The binder covers a largely nonpolar surface of the Drosophila melanogaster UPF0585 protein CG18661, formed by an N-terminal helix, the loop after it, and a second helix with a nearby proline-containing loop. All structures and changes in binding described here are predictions of a computational model, not experimental observations.

Target sequence: MSLTKRLLHIHPRCSFSKRSHPSADRNSQPISEALLSQVDKTTENLQLLEIASGSGQHAGFLAPLLPNITFQPTEYERNQFGSIAAYAGDCPTRNIRPPFHVDITRDPGDWEAPPAPASYDYMFNSNMMHISPWSCSIGLFRAAGQLLKKGGRMFTYGPYAQDGILVPQSNVDFDRSLRQRDASWGVRDIKDLKVLAAENGLQLEKLVKMPSNNKFLTWLKL

The starting binder, a 79-residue minibinder: DEFISDEFLDKLFSKYDFDEEYKKSLKELLRALYKNKKNFKKLSEQDKKEYKQFVKNMRRYYKFMGQDDMVKYLEKFIV

In silico complex, binder last:
Amino acid sequence: MSLTKRLLHIHPRCSFSKRSHPSADRNSQPISEALLSQVDKTTENLQLLEIASGSGQHAGFLAPLLPNITFQPTEYERNQFGSIAAYAGDCPTRNIRPPFHVDITRDPGDWEAPPAPASYDYMFNSNMMHISPWSCSIGLFRAAGQLLKKGGRMFTYGPYAQDGILVPQSNVDFDRSLRQRDASWGVRDIKDLKVLAAENGLQLEKLVKMPSNNKFLTWLKL
Amino acid sequence: DEFISDEFLDKLFSKYDFDEEYKKSLKELLRALYKNKKNFKKLSEQDKKEYKQFVKNMRRYYKFMGQDDMVKYLEKFIV
């Protein structure tokens, strides 16, 4: 076993290399197509806040395609910061900022690095709401309401139910498996997210059907 | 050696918002890295190359994170 592997085997929390997840590999291209169709690609110095960036794979894929936008990754799990930093370091357009810690259930003013109100043109969140308690969905829309500029947009990607209906059967099975792992988890319904949006000055503007029975949702800050 | 002691490292790490489990892991990593530095001449040619690259990658990470005292501290590990 190499010296590097021996060191990381002993101390896995001190990783300084990229982590790759197969789901992020598969969905990065469709996400980029949906997002690129909906963002301003020419105005300089636009700001995008990513909530629950995970390993940083999406930021690493998207940021080179959008050099006019500064990507701000965030994560609850600090052990992801090494991977996020590795993706940022390999980004040829150098438009990914260092990550900072976010507990999305906390008010943005209480975050470790509290952003200024109305300072973001865009927000992005992928695959968080169904594998977290409802309080994280509440927090996400609260943060969007406070941090997006008027006319700004939040994009959310994942599986969603609509008006009490979840399709197809594979999404129903997935939802059941999530609830078995944690009773507070589960696929969220767009009708319930619309309530959270309205409470925070946001409105569902667009729904794009995505591969693997997912949806890409656009929430407009009014 | 003083620069890898708990007392020194706790003072260094106190400048940053590191959680306790991360600090513990980082101390163990730094001590393992220091053992390889002390024995550098006895390492295989492949392990010498990997040691140098590991220190470079660590310093790159902390520089990107804006943690300049960590970058400076890690100078002690350059061979």

Binder helix 2 initially lies along target L7, H11, R13 and C14, while helix 3 runs from target L3 across F16 to A85 and P99. Each round mutates the parent, meaning the best binder so far.

Round 1 introduces L29F, N36V, F54Y and Y61V, and predicted binding is reduced. In the parent, binder L29, F54 and Y61 all touch target F16, and the first two also meet target L7. The variant cannot be placed reliably, so its contacts are unknown, though disruption of this nonpolar cluster is a plausible cause.

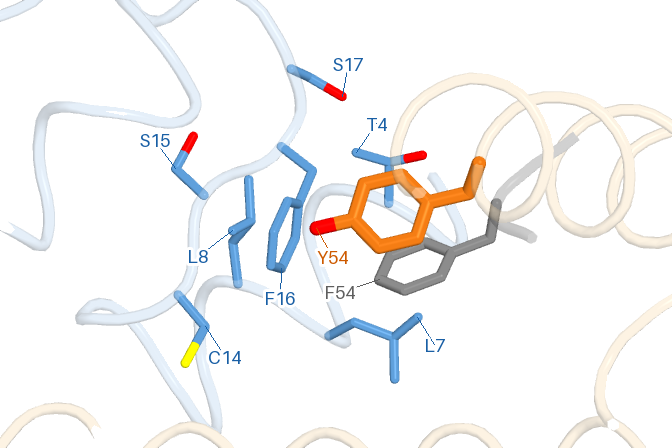
F54Y near target T4, L7, L8 and F16, with the old side chain gray, the new one orange and target residues blue. These views use one predicted model apiece and draw its polar contacts as dashes; the discussion ignores those that don't recur across predictions.

Round 2 makes D19S, A32M, N36F and E50H, leaving predicted binding essentially unchanged. Binder M32 reaches target L7, and binder F36 covers target L3, R6 and L7. These gains may offset the loss of binder D19's salt bridge to target R13 and binder E50's hydrogen bonds to the backbone of target L3 and T4.

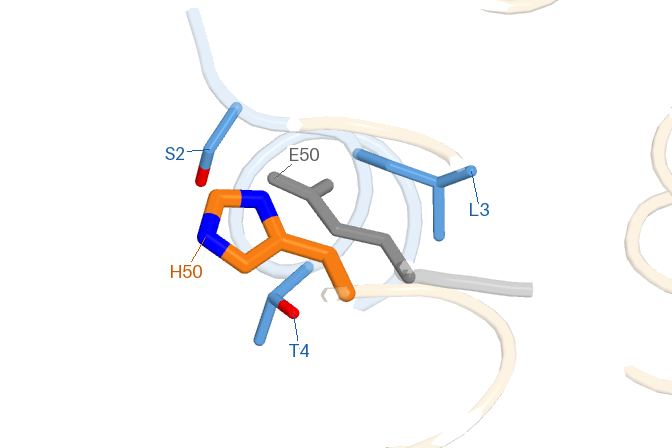
E50H beside target S2, L3 and T4.

In round 3, the variant with I4L, Y22D, E28K and N36Y is predicted to bind better and becomes the parent. Where binder N36 only grazed target L3 and L7, tyrosine rests on both and hydrogen-bonds to target R6, a fitting use of a ring with a polar tip. Binder residue 22 shifts from target C14 to H11, residue 28 lets go of that histidine, and L4 stays outside the interface. Binder L26 and L33 gain contact with target H11 and L7, respectively. Fuller coverage of the target's first helix may explain the gain, but no mutation is tested alone.

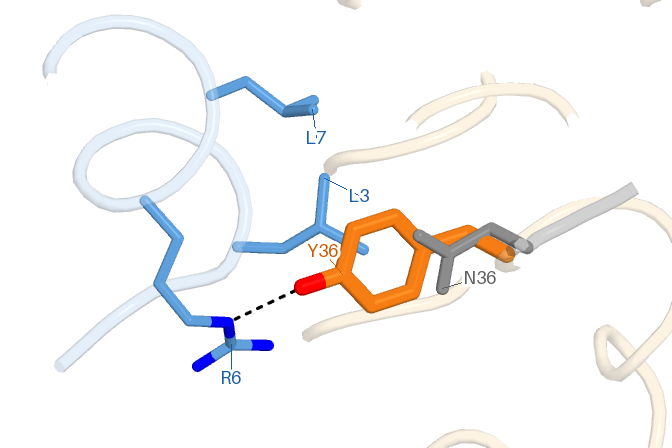
N36Y beside target L3, R6 and L7.

Round 4 adds E2Y and L30F, which together are expected to help slightly and are carried forward. Neither position holds a target contact before or after, so any effect is presumably indirect. Binder D22, F54 and N57 gain packing against target R13, C14 and F16, respectively, while binder F54 leaves target F16 and binder R60 leaves target G89.

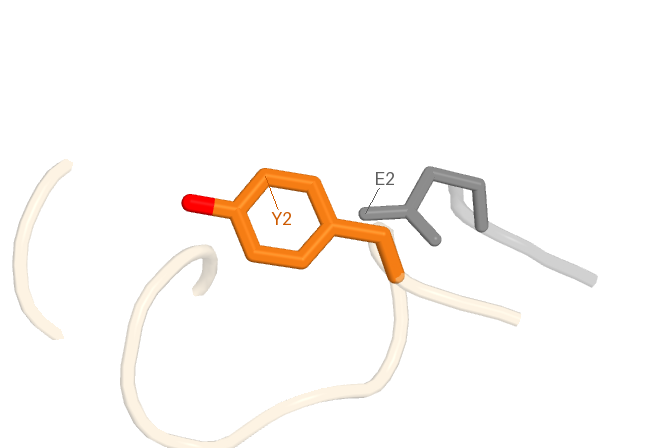
E2Y, with no target residue close enough to draw.

Round 5 combines L9I, R31K, K48Q and V71A, which are predicted to be tolerated, and the parent stays. All four lie off the interface. Elsewhere, small gains, such as binder Y51 against target L3, accompany losses, such as binder F54 against target L8.

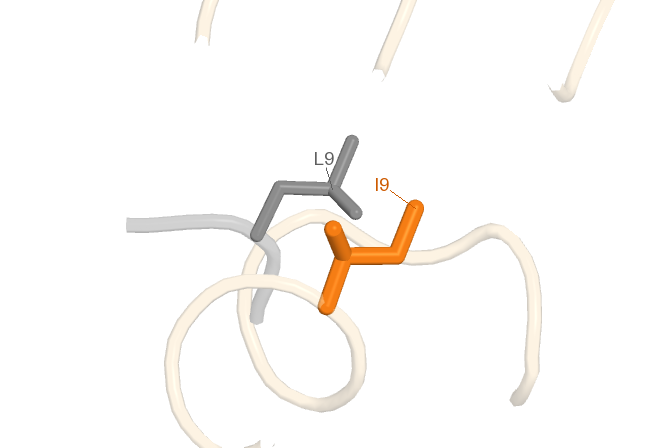
L9I, with no target residue in drawing range.

In round 6, Y2E, D17P, S25I and Y36L are predicted to be strongly damaging. Binder I25 still touches target H11, and binder L36 still covers target L3 and L7, but without hydroxyl groups they lose the hydrogen bonds to target H11 and R6. Binder P17 only brushes the target, and residue 2 remains apart from it. The hydrogen bond from binder E50 to target T4 also goes, so accumulated polar losses may contribute.

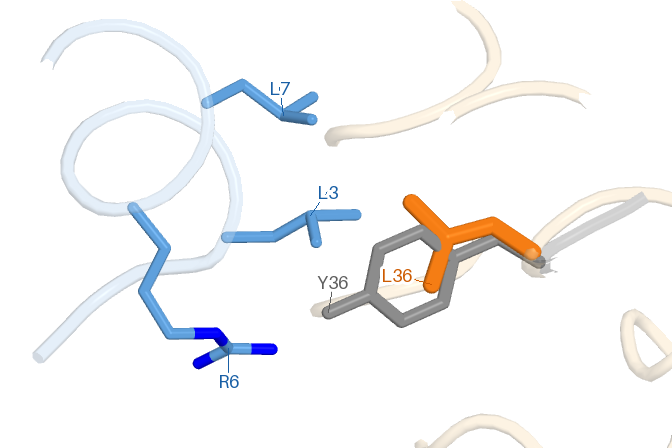
Y36L beside target L3, R6 and L7.

Round 7 makes Q67K and V71A; predicted binding is about the same, and neither is kept. Both sites lack lasting target contacts. Binder Y36 loses its hydrogen bond to target R6 here too, suggesting that this bond alone is dispensable.

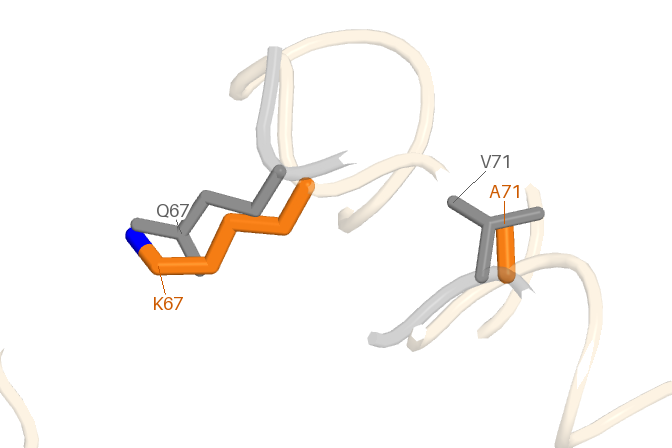
Q67K and V71A, with no target residue near enough to show.

With Y2E, D22F, S25D and K28E, the round 8 variant is much less likely to bind, by the model. Phenylalanine at binder position 22 gives up the aspartate's salt bridge to target R13 and hardly reaches the surface. Binder D25 and E21 pair with that arginine instead, binder E28 meets target H11, and residue 2 makes no contact. These additions apparently fail to compensate as binder D19, L26 and L33 lose their links to target R13, H11 and L7, respectively.

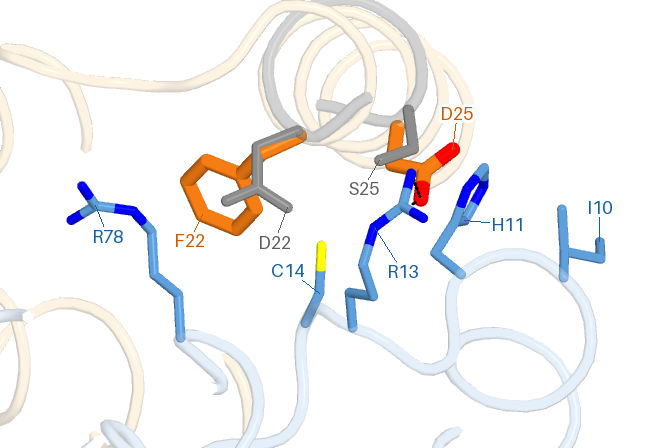
S25D and D22F near target H11, R13 and C14.

Round 9 tests F8Y and R31K, which leave predicted binding unchanged and are not retained. Both are conservative substitutions away from the target, and no contacts shift.

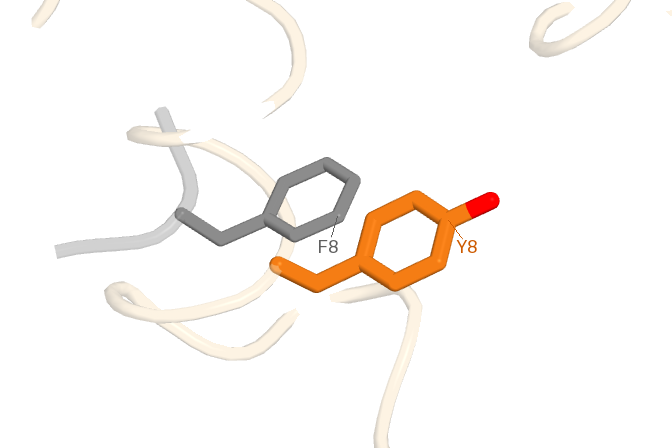
F8Y, with no target residue in drawing range.

In round 10, M58L and Y61F are predicted to be tolerated, without displacing the parent. Binder L58 keeps the methionine's contacts with target C14 and F16, and binder F61 keeps the tyrosine's with target F16, F81, G82 and A85. The hydroxyl therefore seems unnecessary on this nonpolar patch.

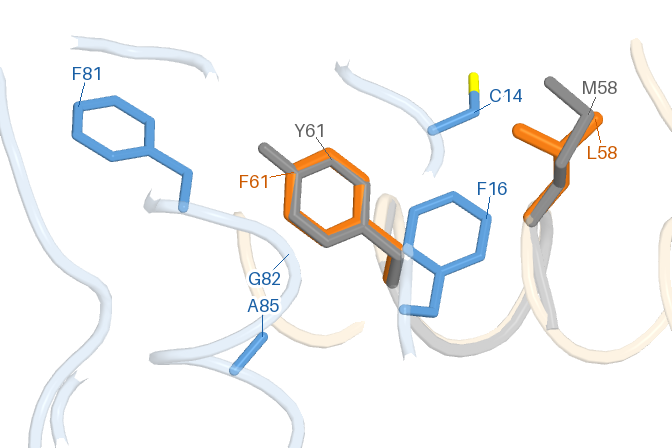
Y61F and M58L against target C14, F16, F81, G82 and A85.

Round 11 introduces Y2D, D17P, D22Y and S25D, a set expected to hurt. Binder Y22 lies against target R13 and C14 but cannot form a salt bridge, and binder D25 trades the serine's hydrogen bond to target H11 for pairing with target R13. Binder residues 2 and 17 make little or no contact. The same links from binder D19, L26 and L33 disappear as in round 8, which may account for the decline.

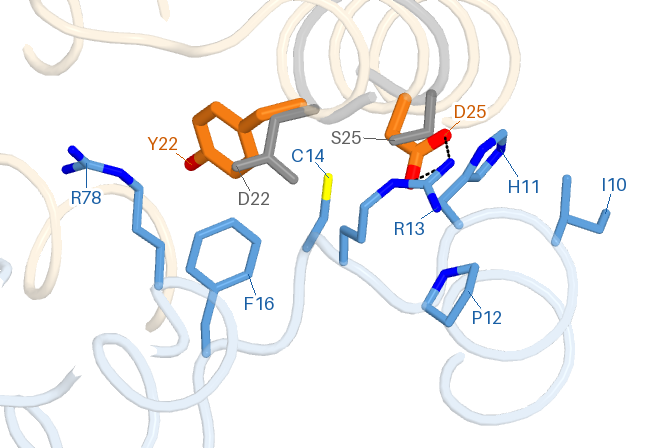
S25D and D22Y near target H11, R13 and C14.

The round 12 variant, with D22Y, S25D, Y36A and R60K, is predicted to bind worse. The salt bridge to target R13 again passes from binder position 22 to 25, with the same three losses elsewhere. Binder A36 only skims target L3, giving up the tyrosine's contacts with target R6 and L7, while binder K60 finds no stable partner.

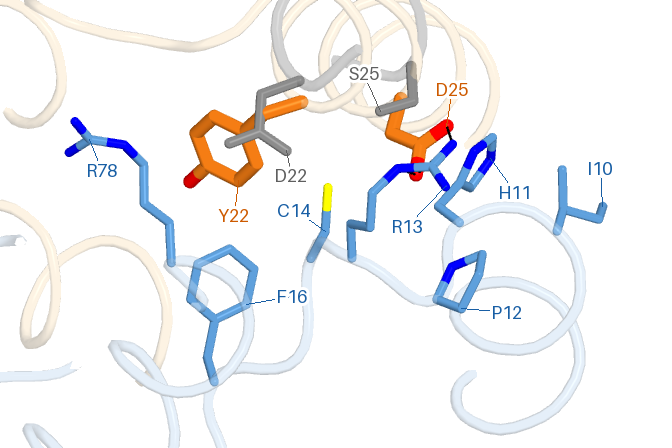
S25D and D22Y beside target I10, H11, P12, R13 and C14.

Round 13 brings F8Y, R31K, Y34H and V71A; predicted binding is slightly improved, and all four enter the parent. None engages the target before or after, and the only added contact is binder Y51 on target L3, so the interface explains little. Y34H alone has not appeared in a neutral round, but the combination could equally be responsible.

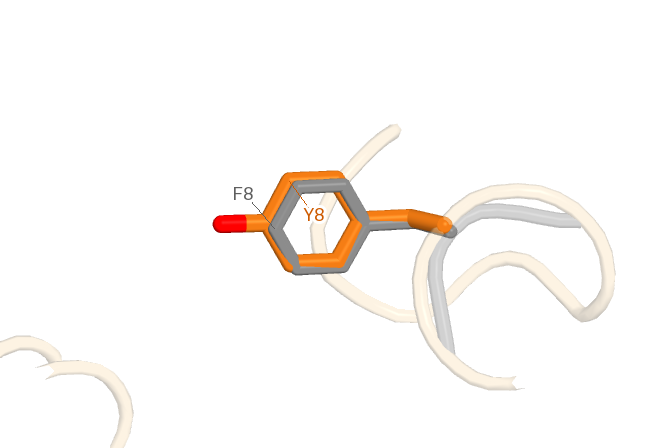
F8Y, with the old binder laid onto the new pose and no target residue close enough to draw.

In round 14, Y2E, D22Y, S25D and Y36G leave predicted binding roughly unchanged, and the parent stands. Binder Y22 touches target R13 without a salt bridge, binder D25 meets target I10 and H11 without the serine's hydrogen bond, and binder E2 and G36 make no steady contact. Unlike in rounds 11 and 12, binder D19 and L33 keep their partners, which may matter. The contacts do not explain why removing the ring at position 36 is tolerated.

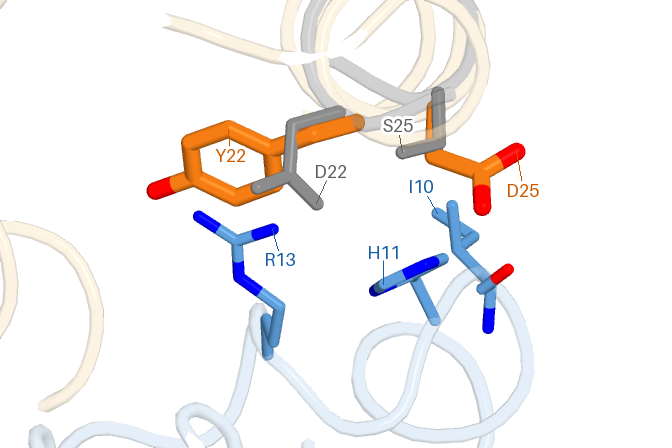
D22Y and S25D near target I10, H11 and R13.

Round 15 pairs N57M with Y61W, and predicted binding is greatly reduced. Binder residue 57 still touches target F16, and binder W61 meets the same target residues as the tyrosine. Farther away, binder D19 loses its salt bridge and D22 its packing with target R13, while binder R60 regains target G89 but approaches the like-charged target R94. The bulkier pair may shift the binder, although their effects cannot be separated.

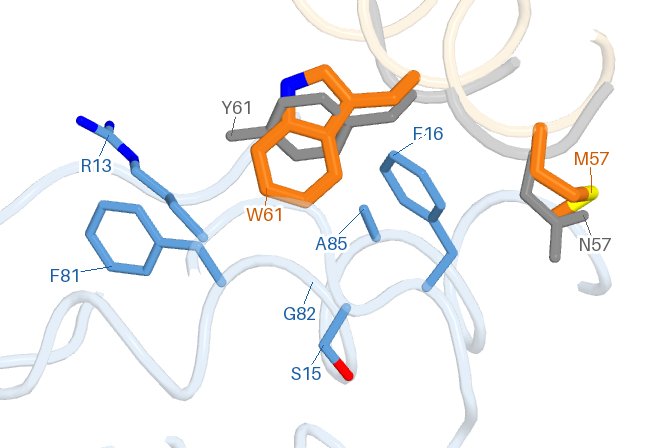
Y61W and N57M near target F16, F81, G82 and A85.

The best design is that of round 13, carrying E2Y, I4L, F8Y, Y22D, E28K, L30F, R31K, Y34H, N36Y and V71A. It is predicted to bind far better than the start, with moderate confidence in its modelled interface.

Final sequence: DYFLSDEYLDKLFSKYDFDEEDKKSLKKLFKALHKYKKNFKKLSEQDKKEYKQFVKNMRRYYKFMGQDDMAKYLEKFIV

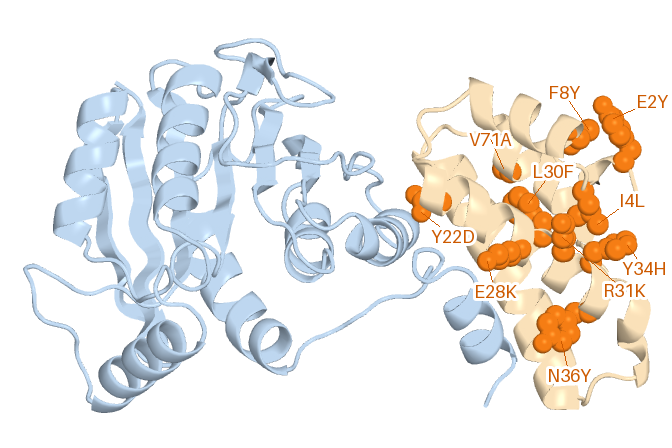
The final complex, with the target pale blue, the binder pale orange and side chains that differ from the start as orange spheres.

The predictions favor a binder that covers two nonpolar patches. Binder L29, L33, Y36, Y51 and F54 surround target L3, L7 and L8, although the ring at position 36 is not indispensable. Binder M58, Y61, F64 and M65 span target F16, A85 and P99, with leucine at 58 and phenylalanine at 61 accepted together. Around these patches, the favored arrangement has binder D19 and D22 pairing with target R13, binder S25 hydrogen-bonding to target H11, and acidic binder D47 and E50 engaging target R6 and the start of its helix. The predictions argue against enlarging positions 57 and 61 together or remodelling 29, 54 and 61 at once. They also generally disfavor an aromatic residue at 22 combined with aspartate at 25, a pairing seen only in variants that are at best neutral.